Scientist: The target is a bacterial hemoglobin-like protein: MQTLYDQLGGEQKVRELADAFYDVMDTNERAKTIRALHPKNLDASREKFFMFLSGWLGGPPLYVNHFGHPRLRARHLPFPIGEKERDEWMLCMREAMNRVGLNDLVKAQLEGAFFRTADFMRNQG

The starting antibody Fv, with heavy (HC) and light (LC) chains each numbered sequentially, is: VH: EVKLVESGGGLVKPGGSLKLSCAASGFTFSDYYMSWIRQTPEKRLEWVATIFSVPSITYYPDSVKGRFTISKDNARNTLYLQMSSLRSGDTALYYCTRSRYYTIPADVWGQGTTVTVSS VL: DVLMTQTPLSLPVSLGDQASISCRSSQSLRYYDGNNRLEWYLQKPGQSPKLLIYKGSNRFSGVPDRFSGSGSGTDFTLKISRVEAEDLGVYYCFQSLSYRYTFGSGTKLEIK

This is the structural model for those sequences.
């Protein structure tokens, strides 16, 4: 059975998605709130997000192997994550999926899953 | 001044082992991806290993996978290549390189250190 | 893996000539951002390789403007508008599309 990782195009496509996500965050004025929560140099963020996406999409479990279980909510508790930050995160992900050329069916499937994951991170009313 | 200096090369018999070092200076070592690239006697360039800023992430070509291990020590600004089960085909000048992988790969190279595998 | 085919293998020139070196890849080197993951290096006699061009067409810091890179996808060209003695050496193309880096076999630029 093909995973989403394989359907997207494997390692190269998933890296493109992670890179596009941070390219949008780094350049889009509408994402400046979440950009400010990230380091000046995004190289480590790109690498960690690629590793997370790899396992999340059914590819090699790179993040788990290196960092253990992601514990996404707990890791975000020190940061103010409200609806604005969630929406900015989703704006970056939607645009990234467009830039890497994912087909509409795959985008719709992933958008719902990404939104649930991003919304779960909120810790502000 | 950005500088990379390789050492640890030498003459070794087939089946032997060597550990190469690359001393880095003039930049924030932990921010860069590091690679080993070798140049054969025929002057061909061959990629040998890459280690990411996250050190547990490493890549190797099939020709050296299982025999070579790349590692780095951020506290000492030093990159390593542990080579084992050496073959005559591993004879080369070994360079270390640094990359900002997403933006500019292999922008600085060291002078290289020679490994000769001969009976 | 990505095969890099470089031509010619030897390029004799006179000083002041234009030189042109070709690199062809077995698959597209274009990344999602429109940039090509293709670099050019010069190795002068007795020296290590030095970066000239990155992402297909961008000159690295300190590289004279007589060097230019062009092409896209699978076909790339390095041009030297007026060859100087300091340009002599071996030129390599390099693909960085995947972590399995590969190089062209080199083009030796030498005096006729």
């Amino acid at each position: 059975m093909q995973t989403l990782y394989d359907q997207l195009g494997g390692e190269q496509k998933v890296r493109e998605l992670a890179d596009a996500f941070y390219d949008v965050m780094d350049t889009n004025e509408r994402a400046k709130t979440i950009r400010a929560l990230h380091p000046k140099n995004l190289d480590a963020s790109r690498e960690k997000f690629f590793m997370f996406l790899s396992g999340w999409l059914g590819g090699p479990p790179l993040y788990v192997n290196h960092f253990g279980h992601p514990r996404l909510r707990a890791r975000h508790l020190p940061f103010p994550i409200g609806e604005k930050e969630r929406d900015e995160w989703m704006l970056c992900m939607r645009e990234a999926m467009n830039r890497v050329g994912l087909n509409d069916l795959v985008k719709a499937q992933l958008e719902g899953a990404f939104f649930r994951t991003a919304d779960f991170m909120r810790n502000q009313g | 001044e950005v500088k990379l200096v390789e050492s640890g090369g030498g003459l070794v018999k087939p089946g032997g082992s060597l550990k190469l070092s690359c001393a880095a200076s003039g930049f924030t070592f932990s921010d860069y991806y590091m690679s080993w690239i070798r140049q054969t006697p025929e002057k061909r360039l061959e990629w040998v290993a890459t280690i990411f800023s996250v050190p547990s992430i490493t890549y190797y070509p099939d020709s050296v996978k299982g025999r070579f291990t790349i590692s780095k020590d951020n506290a000492r600004n030093t990159l390593y290549l542990q080579m084992s089960s050496l073959r005559s085909g591993d004879t080369a000048l070994y360079y270390c390189t640094r990359s900002r992988y997403y933006t500019i790969p292999a922008d600085v190279w060291g002078q290289g250190t020679t490994v000769t595998v001969s009976s | 893996d990505v095969l890099m085919t470089q031509t010619p293998l030897s390029l004799p020139v006179s000083l002041g000539d234009q030189a042109s070196i070709s690199c062809r890849s077995s698959q597209s080197l274009r990344y999602y951002d429109g940039n090509n993951r293709l670099e050019w290096y010069l190795q002068k006699p007795g020296q290590s390789p030095k970066l000239l061009i990155y992402k297909g067409s961008n000159r690295f810091s300190g590289v004279p403007d007589r060097f230019s890179g062009s092409g896209s996808g699978t076909d790339f060209t390095l041009k030297i508008s007026r060859v100087e003695a300091e340009d002599l050496g071996v030129y390599y193309c390099f693909q960085s599309l995947s972590y399995r880096y590969t190089f062209g076999s080199g083009t030796k630029l030498e005096i006729k």

Colleague: Every structure and binding effect here is computed rather than measured.

Scientist: In the first trial, is HC F52→H / LC Y31→N predicted to bind more strongly than the start?

Colleague: No, more weakly, so the start remains the template. HC F52 in CDR-H2 lay against target E47, while LC Y31 in CDR-L1 touched target E16 and hydrogen-bonded to D19. The variant has no reliable pose, leaving the cause open.

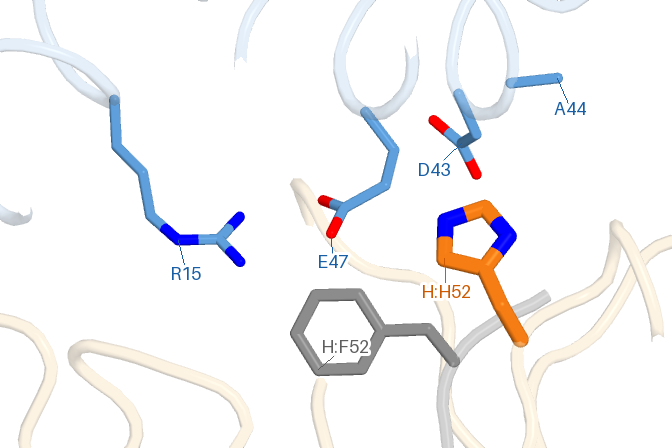
HC F52→H near target D43 and E47, with the old side chain gray, the new one orange and target residues blue. Throughout, dashed lines are the polar contacts of just the one model drawn; only those that persist from model to model count as bonds in the text.

Scientist: Does HC Y33→F / LC L97→G outperform the template?

Colleague: Predicted binding is on par, and the template stays. In CDR-H1, either ring only grazes target D43. In CDR-L3, glycine gives up a faint touch on target Q12. Neither position seems to contribute much here.

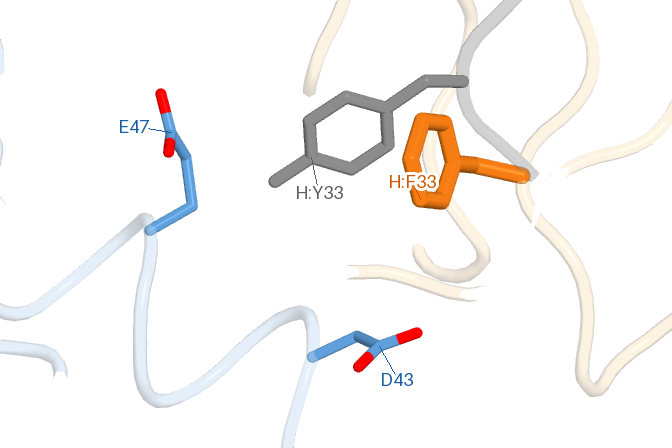
HC Y33→F near target D43 and E47.

Scientist: What does HC S53→K / LC Y32→L do to the interaction?

Colleague: It loosens it greatly in the prediction, leaving no dependable pose. HC S53 had no steady contact, but LC Y32 lay against target E16, D19, A20, R99 and V100 and hydrogen-bonded to D23. That makes the lost tyrosine the likelier cause.

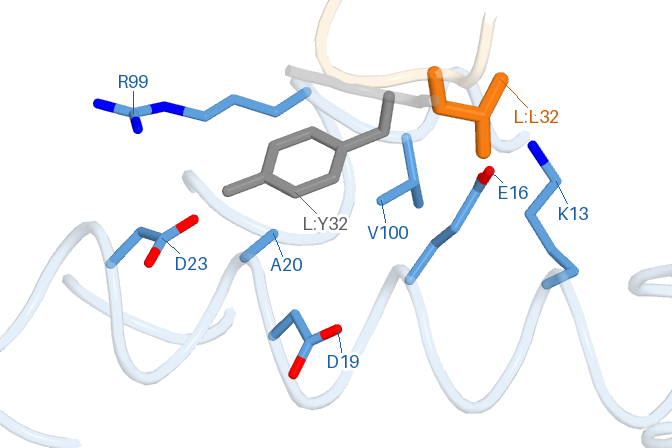
LC Y32→L overlaid on the earlier pose, near target E16, D19 and D23.

Scientist: After HC Y33→I / LC Y31→F, does binding go down?

Colleague: Yes, predicted binding falls, and the pose is uncertain. Phenylalanine lacks a hydroxyl to offer target D19, which may matter, though losing the HC ring beside target D43 could too.

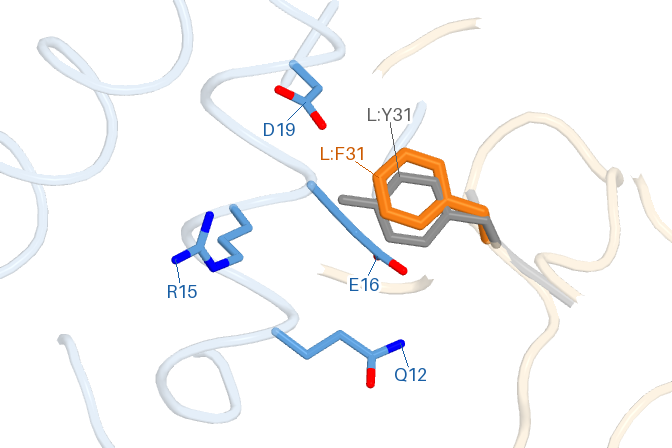
LC Y31→F near target E16 and D19.

Scientist: Is the binder improved by HC V54→I / LC Y31→N?

Colleague: It appears not; predicted binding worsens sharply, without a trustworthy pose. HC V54 only brushed target F67. Asparagine may be too short to replace LC Y31 against target E16 and D19, but neither substitution is isolated.

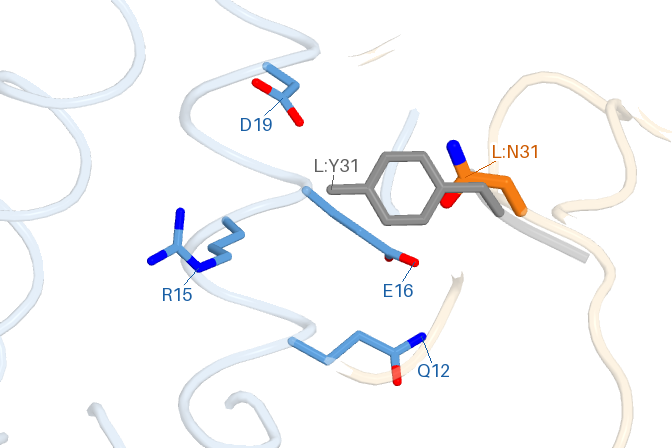
LC Y31→N overlaid on the earlier pose, near target E16 and D19.

Scientist: Is HC I104→L / LC R30→L a stronger binder?

Colleague: No, it is predicted to be weaker, with an unresolved pose. Neither original residue, in CDR-H3 and CDR-L1 respectively, steadily touched the target, so contacts don't explain this.

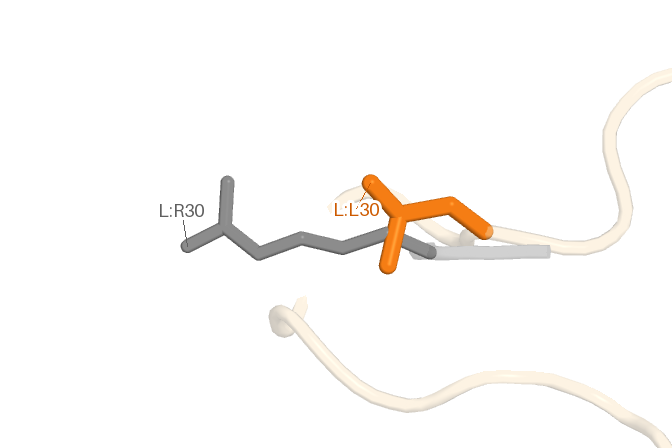
LC R30→L, with no target residue close enough to draw.

Scientist: Would HC Y102→R outperform the template?

Colleague: Yes, in the prediction, and it becomes the template. This CDR-H3 tyrosine touched target D19, D23 and R46, hydrogen-bonding to D23. Arginine forms salt bridges with both aspartates. That apparently outweighs the nearby positive charge of target R46 and the loss of HC R100's bridge to target D43.

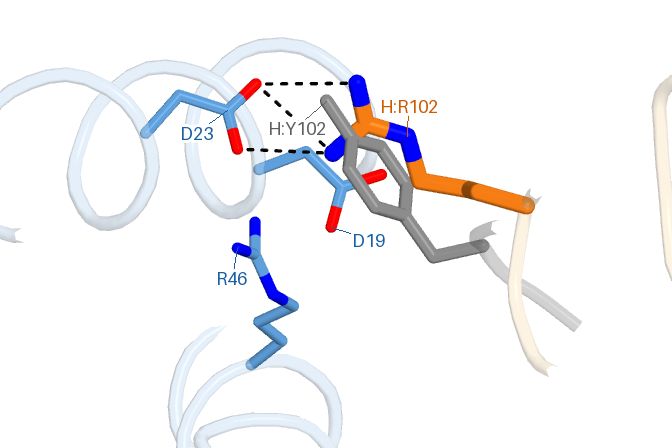
HC Y102→R near target D19, D23 and R46.

Scientist: How does LC R100→Y affect the interaction?

Colleague: It loosens the modelled interaction. This CDR-L3 arginine formed a salt bridge with target E11, whereas neutral tyrosine makes no steady contact. The charge pair seems worth keeping.

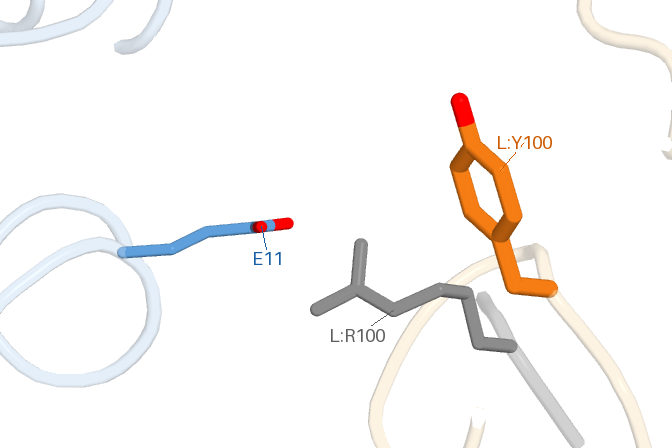
LC R100→Y near target E11.

Scientist: Does binding drop with HC F52→I / LC Y32→R?

Colleague: Yes, steeply, by the prediction. HC I52 keeps target E47 and adds D43. LC R32 bridges to target D23 but loses D19, R99 and V100, and the bridge to E11 also disappears. One new charge pair probably cannot replace the ring's broad contact.

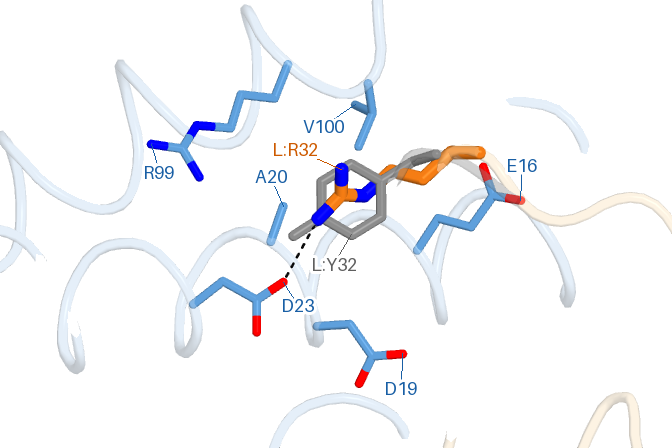
LC Y32→R near target D23, R99 and V100.

Scientist: Does HC V54→D / HC Y59→K improve the binder?

Colleague: It appears so in the model, making this the template. Both sit in CDR-H2. HC D54 retains contact with target A44 and adds a salt bridge to K48. HC K59 trades hydrogen bonds with target R15 and E47 for a bridge to E47. Complementary charges plausibly help, though their shares are unknown.

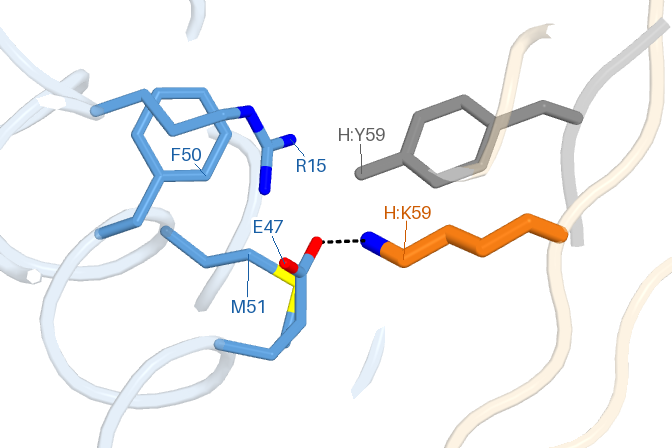
HC Y59→K near target R15 and E47.

Scientist: Is HC R102→P / LC Y32→E stronger than the template?

Colleague: No, it is predicted to be far weaker, and no pose is convincing. Proline cannot keep HC R102's bridge to target D23, while glutamate would replace the LC ring with negative charge amid the target's acids.

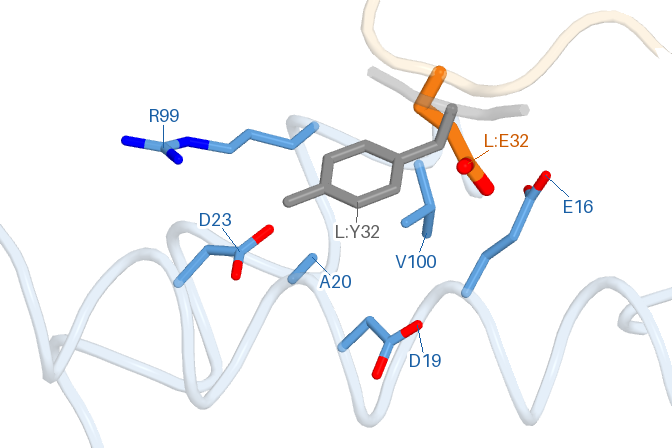
LC Y32→E overlaid on the earlier pose, near target E16, D19 and D23.

Scientist: Is it correct that HC F52→Y / LC L97→Y outperforms the template?

Colleague: No, it underperforms in the prediction. HC Y52 adds a hydrogen bond to target E47, and LC Y97 gains a backbone one with target Q12. However, HC Y101 loses target D19 and R46. The larger side chains may shift the fit at a net cost.

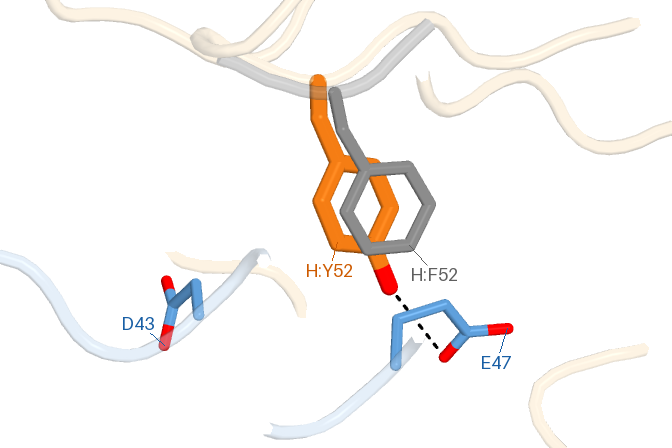
HC F52→Y near target D43 and E47.

Scientist: What does HC Y33→R / HC F52→L do?

Colleague: It tightens the predicted interaction and becomes the template. HC R33 adds a salt bridge to the tyrosine's contact with target D43. HC L52 touches D43 as well as E47, and HC S53 now hydrogen-bonds to D43. Better engagement of that aspartate may explain the pair's gain.

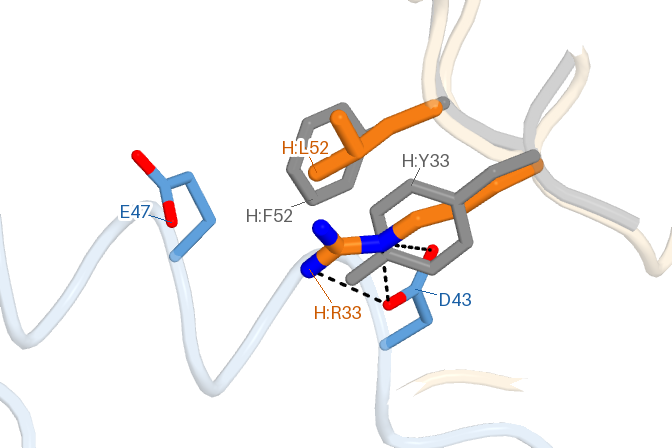
HC Y33→R / HC F52→L near target D43 and E47.

Scientist: After LC Y31→S / LC Y32→G, does binding fall?

Colleague: Yes, the predicted fall is large. Serine only skims target E16, and glycine keeps just a backbone hydrogen bond to it. The rings' packing and their bonds to target D19 and D23 vanish, probably removing a main anchor.

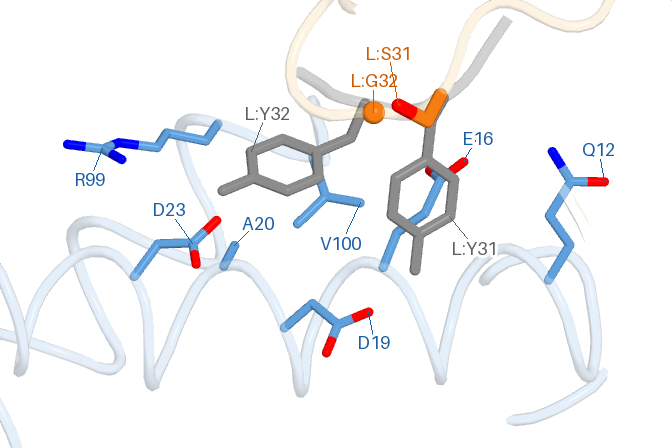
LC Y31→S / LC Y32→G near target E16, D19 and D23.

Scientist: Is the binder improved by LC Y32→A / LC L97→F?

Colleague: It appears not; modelled binding worsens. LC F97 touches target Q12 as leucine did. LC A32 retains only target E16 and V100 and loses the hydrogen bonds, again suggesting that the tyrosine matters.

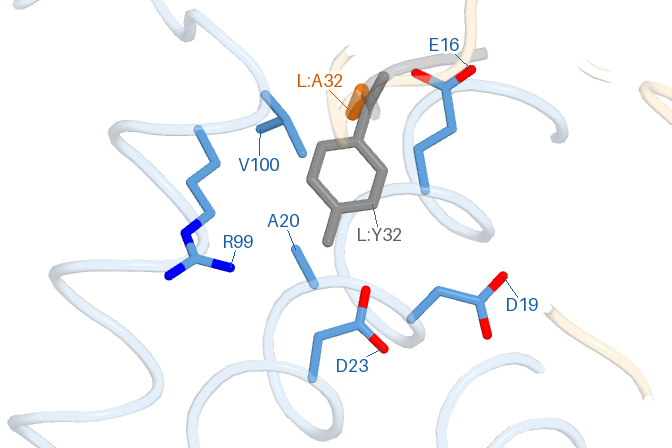
LC Y32→A near target E16, D23 and V100.

Scientist: Is HC S53→Q / LC Y31→R a stronger binder?

Colleague: No, it is expected to be much weaker. HC Q53 reaches target N41 but loses the backbone bond to D43. LC R31 bridges to target D19 but leaves E16. HC R33, D54 and R102 also lose packing, so the longer side chains may disturb the fit.

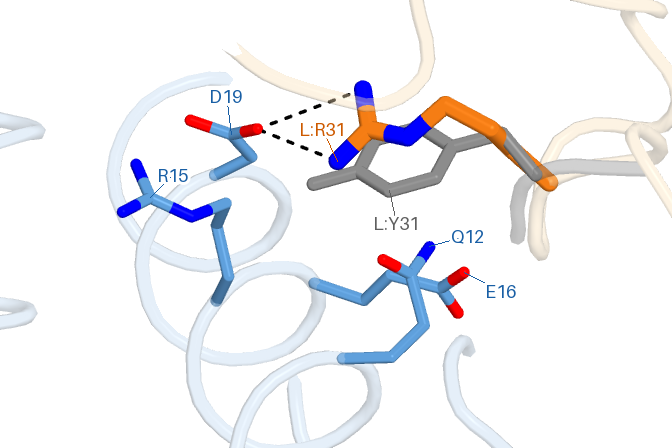
LC Y31→R near target E16 and D19.

Scientist: Does HC L52→A outperform the template?

Colleague: No, it falls far short in the prediction. Leucine rested against target D43 and E47, while alanine scarcely reaches D43. HC S53's hydrogen bonds to D43 and HC Y101's to target D19 go too. Bulk here seems to support the surrounding contacts.

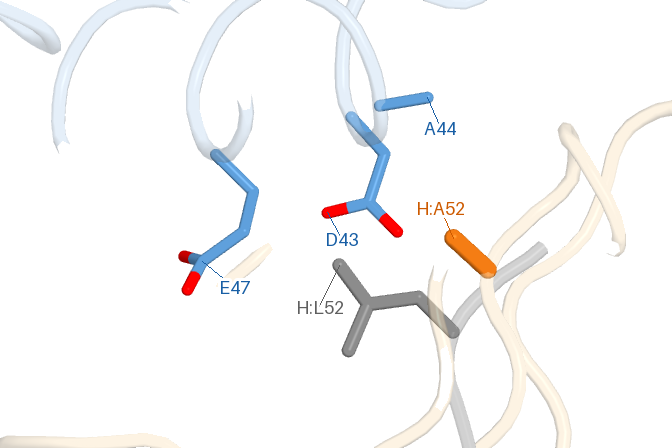
HC L52→A near target D43 and E47.

Scientist: Which design is best overall?

Colleague: The one carrying HC Y33→R / F52→L / V54→D / Y59→K / Y102→R, with LC unchanged. It has a confident modelled interface and is predicted to bind far better than the start: VH: EVKLVESGGGLVKPGGSLKLSCAASGFTFSDYRMSWIRQTPEKRLEWVATILSDPSITKYPDSVKGRFTISKDNARNTLYLQMSSLRSGDTALYYCTRSRYRTIPADVWGQGTTVTVSS VL: DVLMTQTPLSLPVSLGDQASISCRSSQSLRYYDGNNRLEWYLQKPGQSPKLLIYKGSNRFSGVPDRFSGSGSGTDFTLKISRVEAEDLGVYYCFQSLSYRYTFGSGTKLEIK

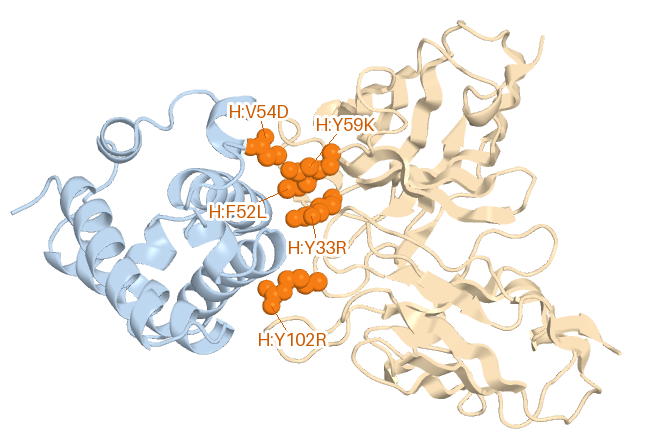
The final complex, with the target pale blue, the binder pale orange and side chains differing from the start as orange spheres.

Scientist: What does this target want from a binder?

Colleague: The predictions favor matched charges on its largely acidic helices. HC R102 pairs with target D23, and LC R100 with target E11, each supported by a single substitution. HC R33, K59 and D54 meet target D43, E47 and K48 respectively, though these arrived in paired substitutions.

They also favor leucine-sized bulk at HC 52, a small hydrogen-bonding serine at HC 53, and tyrosines at LC 31 and 32 that cover target E16 and bond to D19 and D23. Every variant replacing either tyrosine fared worse, although each carried a second change. Avoid shrinking HC 52, removing the paired arginines, or trading those rings for small or charged side chains, even when a new salt bridge forms.